Engineer: The target is a proteophosphoglycan from Pseudomonadota, possibly just one domain: MNTNEKKSVPNLAPYNCGDIDISILANGTWTHDGSPITRMSLVKLFAGVLERDEAGDFWLVTPVEKARIFVEDVPFIAVKMEVEGSNKNQIIHFTTNLDDKVSVGIEHPLVFRSRPNGDQAPYIMIRKGLEAITARQVWYELADLFQYKDSQNSASLGVWSNGLFFSYDSNKDL

The starting design is a 69-residue minibinder: MSRKKRRLAIRYMARLVEALQYGASKELIEELERRLRELGVDVEKVKEFAERFKDVEDFGEFEEIFENA

A model of the two together, with the target as the first chain:
């Protein structure tokens, strides 16, 4: 039997640095020690190593280390929306403030939920555990696409994308 | 891992990422890989990391923030 297993030298898990004073504010600003990080290339590098664990904590993770950071709401802002097709053939695309581009669908679901301040807002999955909230103008553009899912039995208002219906749930029930 | 070893690992990772992105000599790349393995770092993850961030202009500032954590 041919084995190409690695040598027995153990790989260490990334060193846990604990908390580092980096924050992502609700308006999308990244700060370090309270000061904005204004270089976009550096922000994109930090965002590229951002992960969220099962407890909901946010970490910057590299092959050698990890550090926990603070995220006020979500790490990304959807600043642009593009739409192709219509009705059930519609595909909604978002671009984030860090130039990520996603199409709303099974891999990037769209949900509507309350912000920490109580207002309803749309959130889009960018990567596992990492979401973007739409900018205000993008929210208005998204709301213009709302329609009922099914004219016969639908109480659901929402939007189609990639053959899936994403319900706006303004409230509801008790 | 000690604080000193952590700092060495961060520096070697940054150097390897840059070496891979600039196409440095095979000898330098292999030496950096060996140093990282001696520190317990998963070199294959560093290579994957380098591919994901091949357009990044400056690892120095990134490294410094982590190094001072």
């Amino acid at each position: 039997m041919n084995t190409n297993e690695k040598k027995s030298v153990p790989n260490l898990a990334p060193y846990n640095c604990g908390d580092i004073d980096i924050s992502i504010l609700a308006n999308g600003t990244w700060t370090h020690d309270g000061s904005p990080i204004t270089r976009m290339s550096l922000v994109k590098l930090f965002a590229g190593v951002l992960e969220r664990d099962e407890a909901g904590d946010f970490w910057l993770v590299t092959p050698v280390e990890k550090a926990r950071i603070f995220v006020e709401d979500v790490p990304f802002i959807a600043v642009k929306m593009e739409v192709e097709g219509s009705n059930k053939n519609q595909i909604i695309h978002f671009t984030t403030n860090l130039d990520d581009k996603v199409s709303v669908g099974i891999e990037h679901p769209l949900v509507f939920r309350s912000r920490p301040n109580g207002d309803q807002a749309p959130y889009i999955m960018i990567r596992k555990g990492l979401e973007a909230i739409t900018a205000r103008q993008v929210w208005y553009e998204l709301a213009d696409l709302f329609q009922y899912k099914d004219s016969q039995n639908s109480a659901s208002l929402g939007v189609w994308s990639n053959g899936l219906f994403f319900s706006y749930d303004s409230n509801k029930d008790l | 891992m000690s604080r000193k070893k952590r700092r060495l690992a961060i520096r070697y990772m940054a150097r390897l990422v840059e070496a891979l992105q600039y196409g440095a000599s095979k000898e330098l790349i292999e030496e950096l890989e060996r140093r990282l393995r001696e520190l317990g770092v998963d070199v294959e993850k560093v290579k994957e990391f380098a591919e994901r961030f091949k357009d990044v202009e400056d690892f120095g500032e990134f490294e410094e923030i982590f190094e001072n954590a």

Where does it sit?

Analyst: Every structure and binding effect here is computed, not measured. Binder F49, F53, F62, I65 and F66 cover a largely hydrophobic target patch that includes L45, F46, V49 and L60. The binder's first and third helices flank the target's P63–V64 stretch. At the edges, binder D58 and E61 form salt bridges with target R39, and binder R6 with target E65.

Engineer: What happens with F53Y and F59M together?

Analyst: The prediction is essentially unchanged. In its binder loop, tyrosine keeps phenylalanine's contacts with target L45 and G48 but loses V49. Position 59, in helix 4, only grazed target L45, and methionine makes no lasting contact. The starting design remains the parent.

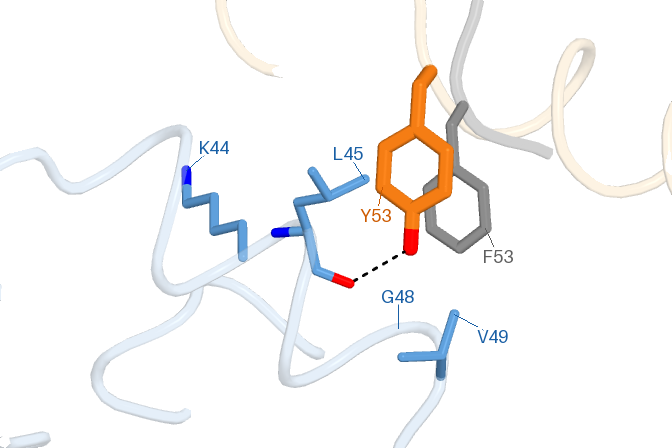
F53Y near target L45, G48 and V49, with the old side chain gray, the new one orange and target residues blue. Only one of the repeated predictions is pictured each time, with dashes for its possible hydrogen bonds; the text counts only contacts that most of the models share.

Engineer: And E44N with F62W?

Analyst: The calculation has no preference. Binder position 44, in helix 3, stays off the target. Tryptophan in helix 4 retains the packing against target L45, F46, V49 and T62 and adds a hydrogen bond to E65. A larger ring seems to fit, though neighboring binder phenylalanines lose some contacts.

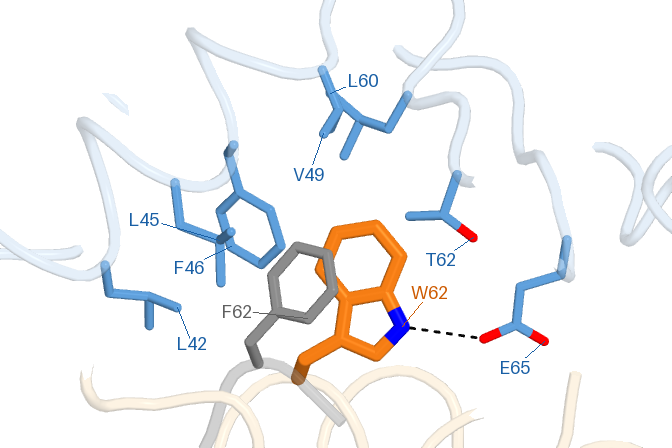
F62W among target L45, F46, V49, T62 and E65.

Engineer: What about E44R alone?

Analyst: It is predicted to be neutral. Neither side chain holds a target contact, which probably explains why reversing the charge matters so little.

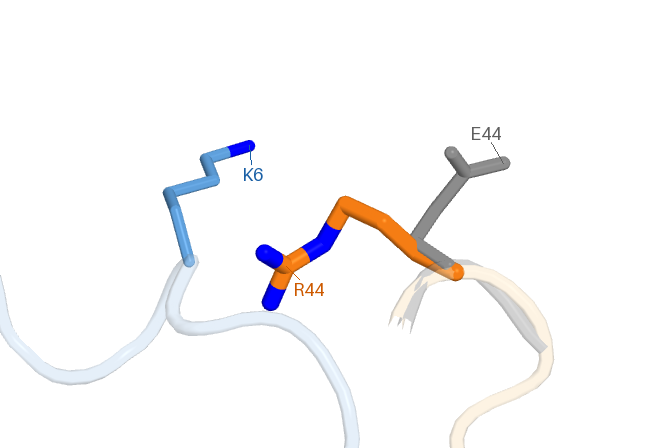
E44R with target K6.

Engineer: How does F66R fare?

Analyst: It comes out level with the parent. The phenylalanine in helix 4 rests on target L60, T62 and E65. Arginine hydrogen-bonds to the backbone of L60 and E65 and forms a salt bridge with E65, so polar bonds may compensate for the lost ring.

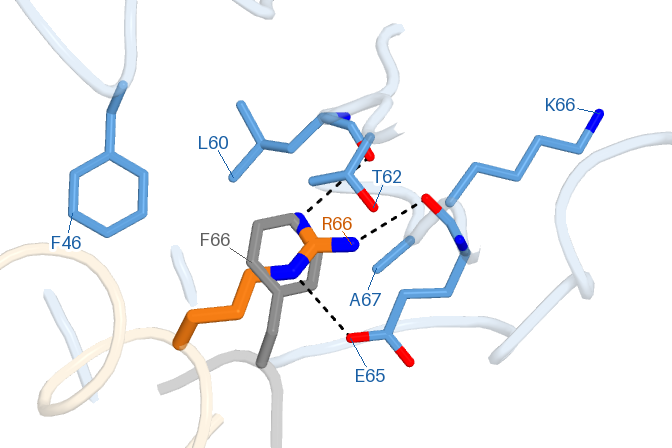
F66R beside target L60, T62 and E65.

Engineer: Does I10F change anything?

Analyst: No appreciable gain or loss is predicted. This helix 1 side chain switches from target E65 to V64, while binder R6 leaves target C17. It looks like an even trade, and the parent is still the starting design.

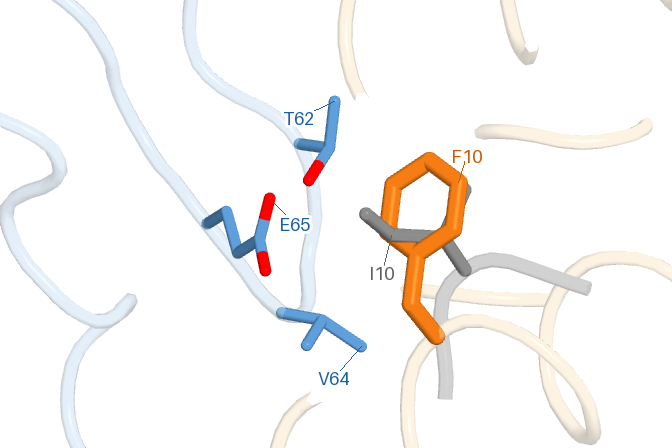
I10F near target T62, V64 and E65.

Engineer: What does V56D do?

Analyst: It brings a predicted gain and becomes the parent. Valine, early in helix 4, touches target L45, whereas aspartate has no lasting contact. Binder D58 now lies against L45, and binder R52 and I65 pick up target G48 and I22. Aspartate often stabilizes the start of a helix, so the benefit may be indirect.

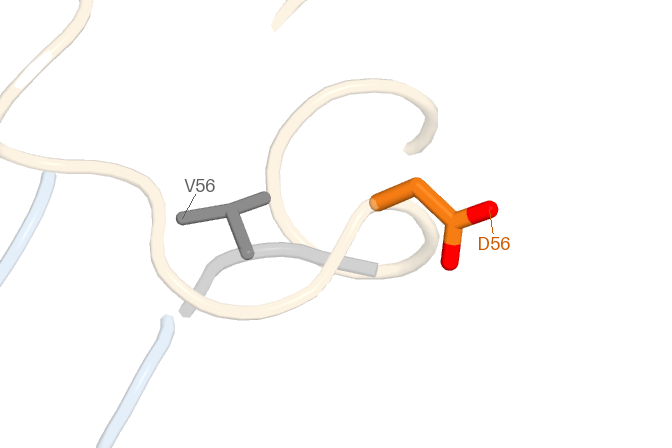
V56D, with the old binder overlaid on the new pose and no target residue near enough to draw.

Engineer: What about F66L with A69R?

Analyst: That variant is disfavored by the calculation. In this parent, binder F66 spans target L60, T62, E65, K66 and A67, but leucine reaches only F46. At the binder's C-terminus, arginine touches target C17 where alanine brushed I20. The lost packing is a plausible cause, although the two substitutions cannot be separated.

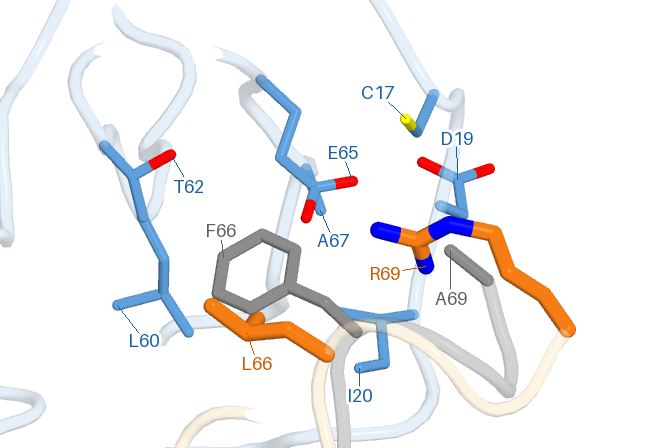
F66L and A69R with target C17, I20, L60, T62 and E65.

Engineer: And F53H with A69R?

Analyst: A large loss is predicted. The more polar histidine leaves target L45 for G48. Binder R52 loses its hydrogen bond to G48, and binder G40 its backbone bond to target L12. Arginine lies against target C17 and I20 and forms a salt bridge with E65, yet that apparently cannot offset the disruption.

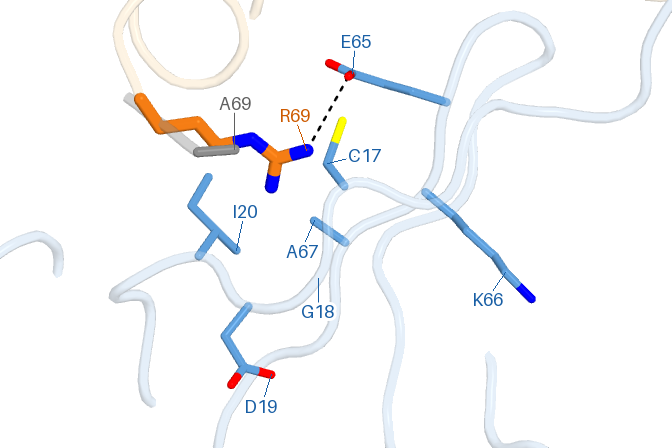
A69R near target C17, I20 and E65.

Engineer: How do V46T and I65F do together?

Analyst: The calculation strongly disfavors them. Threonine in helix 3 still touches target P63, and phenylalanine in helix 4 adds target I20 to isoleucine's I22, H32 and F46. However, binder G40 and D42 lose their hydrogen bonds to target L12 and N11, and binder K45 leaves P63. Either the added polarity or the added bulk could be shifting the binder.

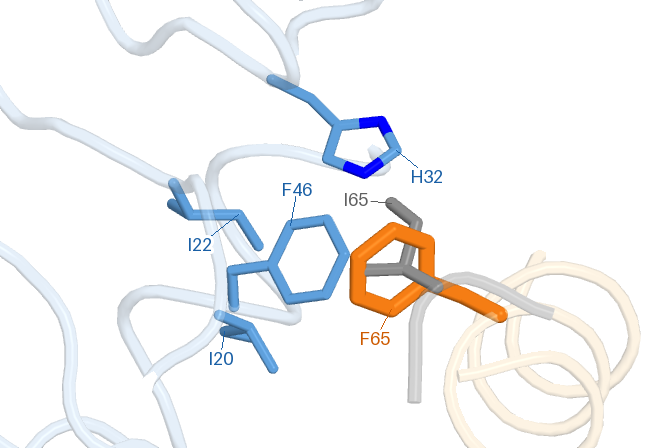
I65F among target I20, I22, H32 and F46.

Engineer: What about Y22E with A69R?

Analyst: This pair gives a predicted gain and joins V56D in the new parent. Binder position 22, in helix 1, has no lasting target contact before or after. Arginine again reaches target C17, I20 and E65, where alanine only brushed I20. Its length and charge suit that acidic edge, but it also appears in two disfavored variants and never alone, so Y22E may matter too.

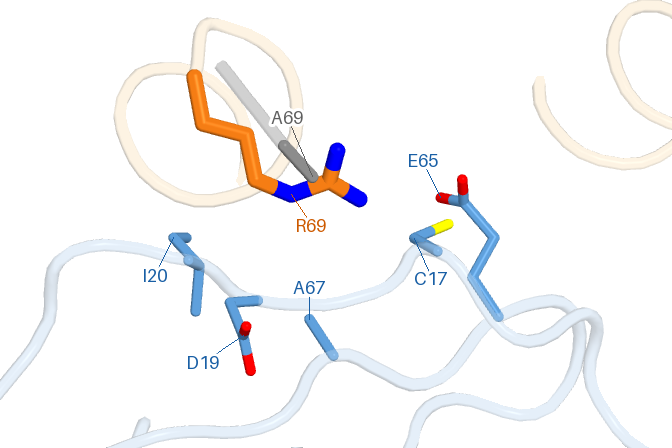
A69R beside target C17, D19, I20 and E65.

Engineer: What is the effect of K5E?

Analyst: The calculation is indifferent. Neither lysine nor glutamate at this helix 1 position engages the target, and the parent stays.

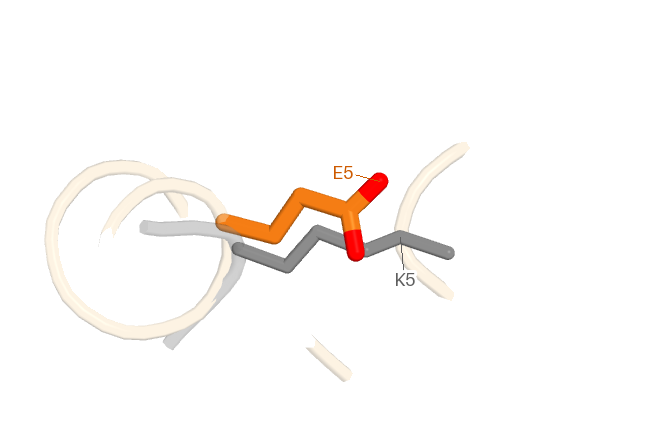
K5E, with no target residue within drawing range.

Engineer: And K5E with K45E?

Analyst: Here there is a large predicted loss. Since K5E alone is neutral, K45E is the likely cause. Both lysine and glutamate at this helix 3 position touch target P63, so the contacts do not explain it. The charge reversal may disturb longer-range attraction or the binder's own helices.

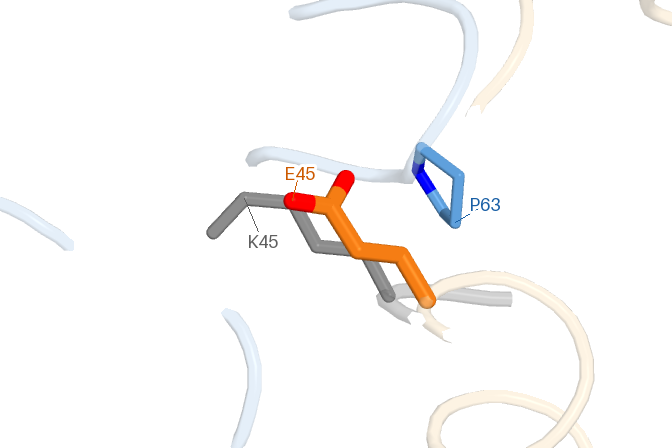
K45E against target P63.

Engineer: What about K45E with E57P?

Analyst: It is heavily disfavored by the calculation. Binder E45 still touches target P63, and position 57, in helix 4, stays off the target, but binder D42 lets go of target N11. Proline could alter the helix, though K45E is the substitution shared with the previous loss.

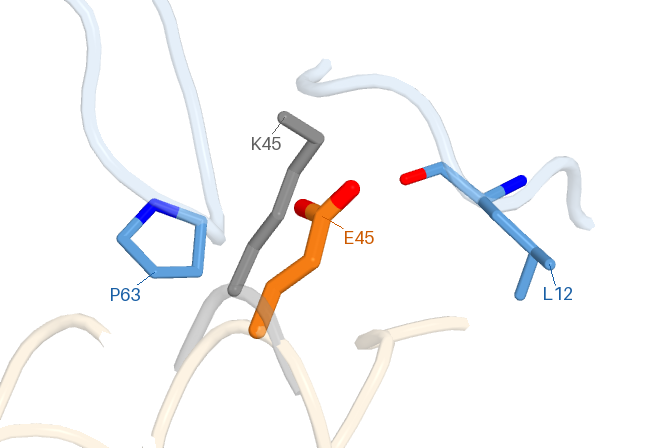
K45E with target L12 and P63.

Engineer: And K45E with F66L?

Analyst: The predicted loss is again large. Glutamate keeps target P63, while leucine merely skims target I20, F46, T62 and E65, giving up the ring's broad packing. The binder's hydrogen bonds to target N11 and L12 also disappear. Both substitutions occur only in disfavored variants, so either could contribute.

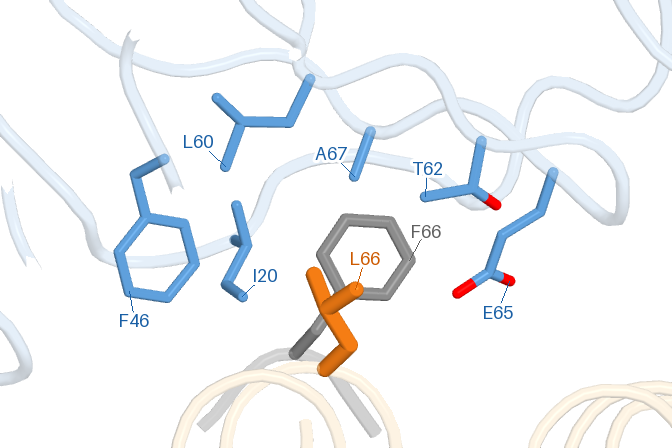
F66L near target I20, F46, L60, T62 and E65.

Engineer: How does E67I fare?

Analyst: It gives a predicted loss. Binder E67, in helix 4, sits near the like-charged target E65, so removing it might seem helpful. But isoleucine hardly reaches E65, and binder F62 loses target L45. An exposed hydrophobic residue may suit this helix less well, though the contacts leave the cause uncertain.

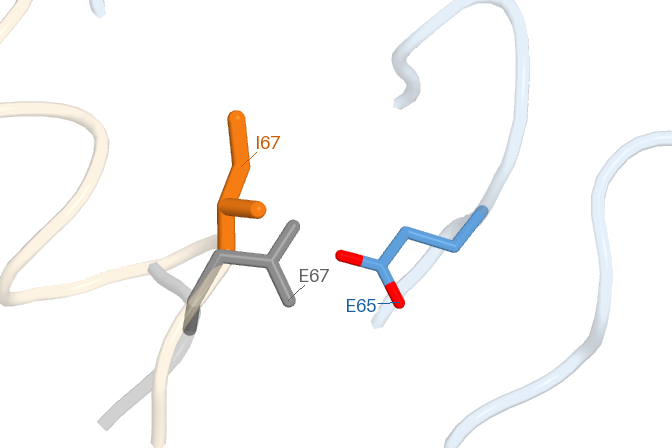
E67I beside target E65.

Engineer: Which design is best overall?

Analyst: The one carrying Y22E, V56D and A69R, with a confidently modelled interface and a large predicted gain over the start: MSRKKRRLAIRYMARLVEALQEGASKELIEELERRLRELGVDVEKVKEFAERFKDDEDFGEFEEIFENR

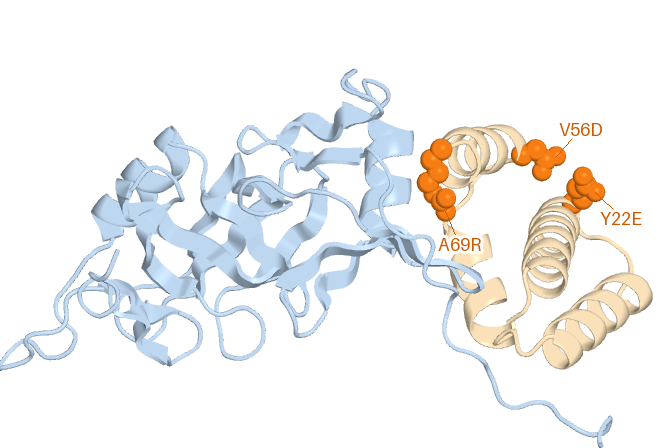
The final complex, with the target pale blue, the binder pale orange and the substituted side chains as orange spheres.

Engineer: So what does this target want from a binder?

Analyst: The predictions favor a hydrophobic center: binder F49, F53, F62 and I65 over target L45, F46, V49 and I22, with binder M13 and V46 against target P63. Position 66 appears to need reach, since phenylalanine and arginine do equally well while both leucine variants lose. Tyrosine at 53 and tryptophan at 62 seem tolerated.

Around that center, the favored design has binder D58 and E61 facing target R39, binder R69 facing target E65, and binder G40 and D42 bonded to target L12 and N11. It is acidic at positions 22, 56 and 67, and keeps lysine at 45.

The calculation argues against K45E and E67I and, less certainly because they come paired, against F66L, F53H, V46T and I65F. Extra contact at one position seems a poor bargain when it comes with lost hydrogen bonds to the target's N11–L12 loop.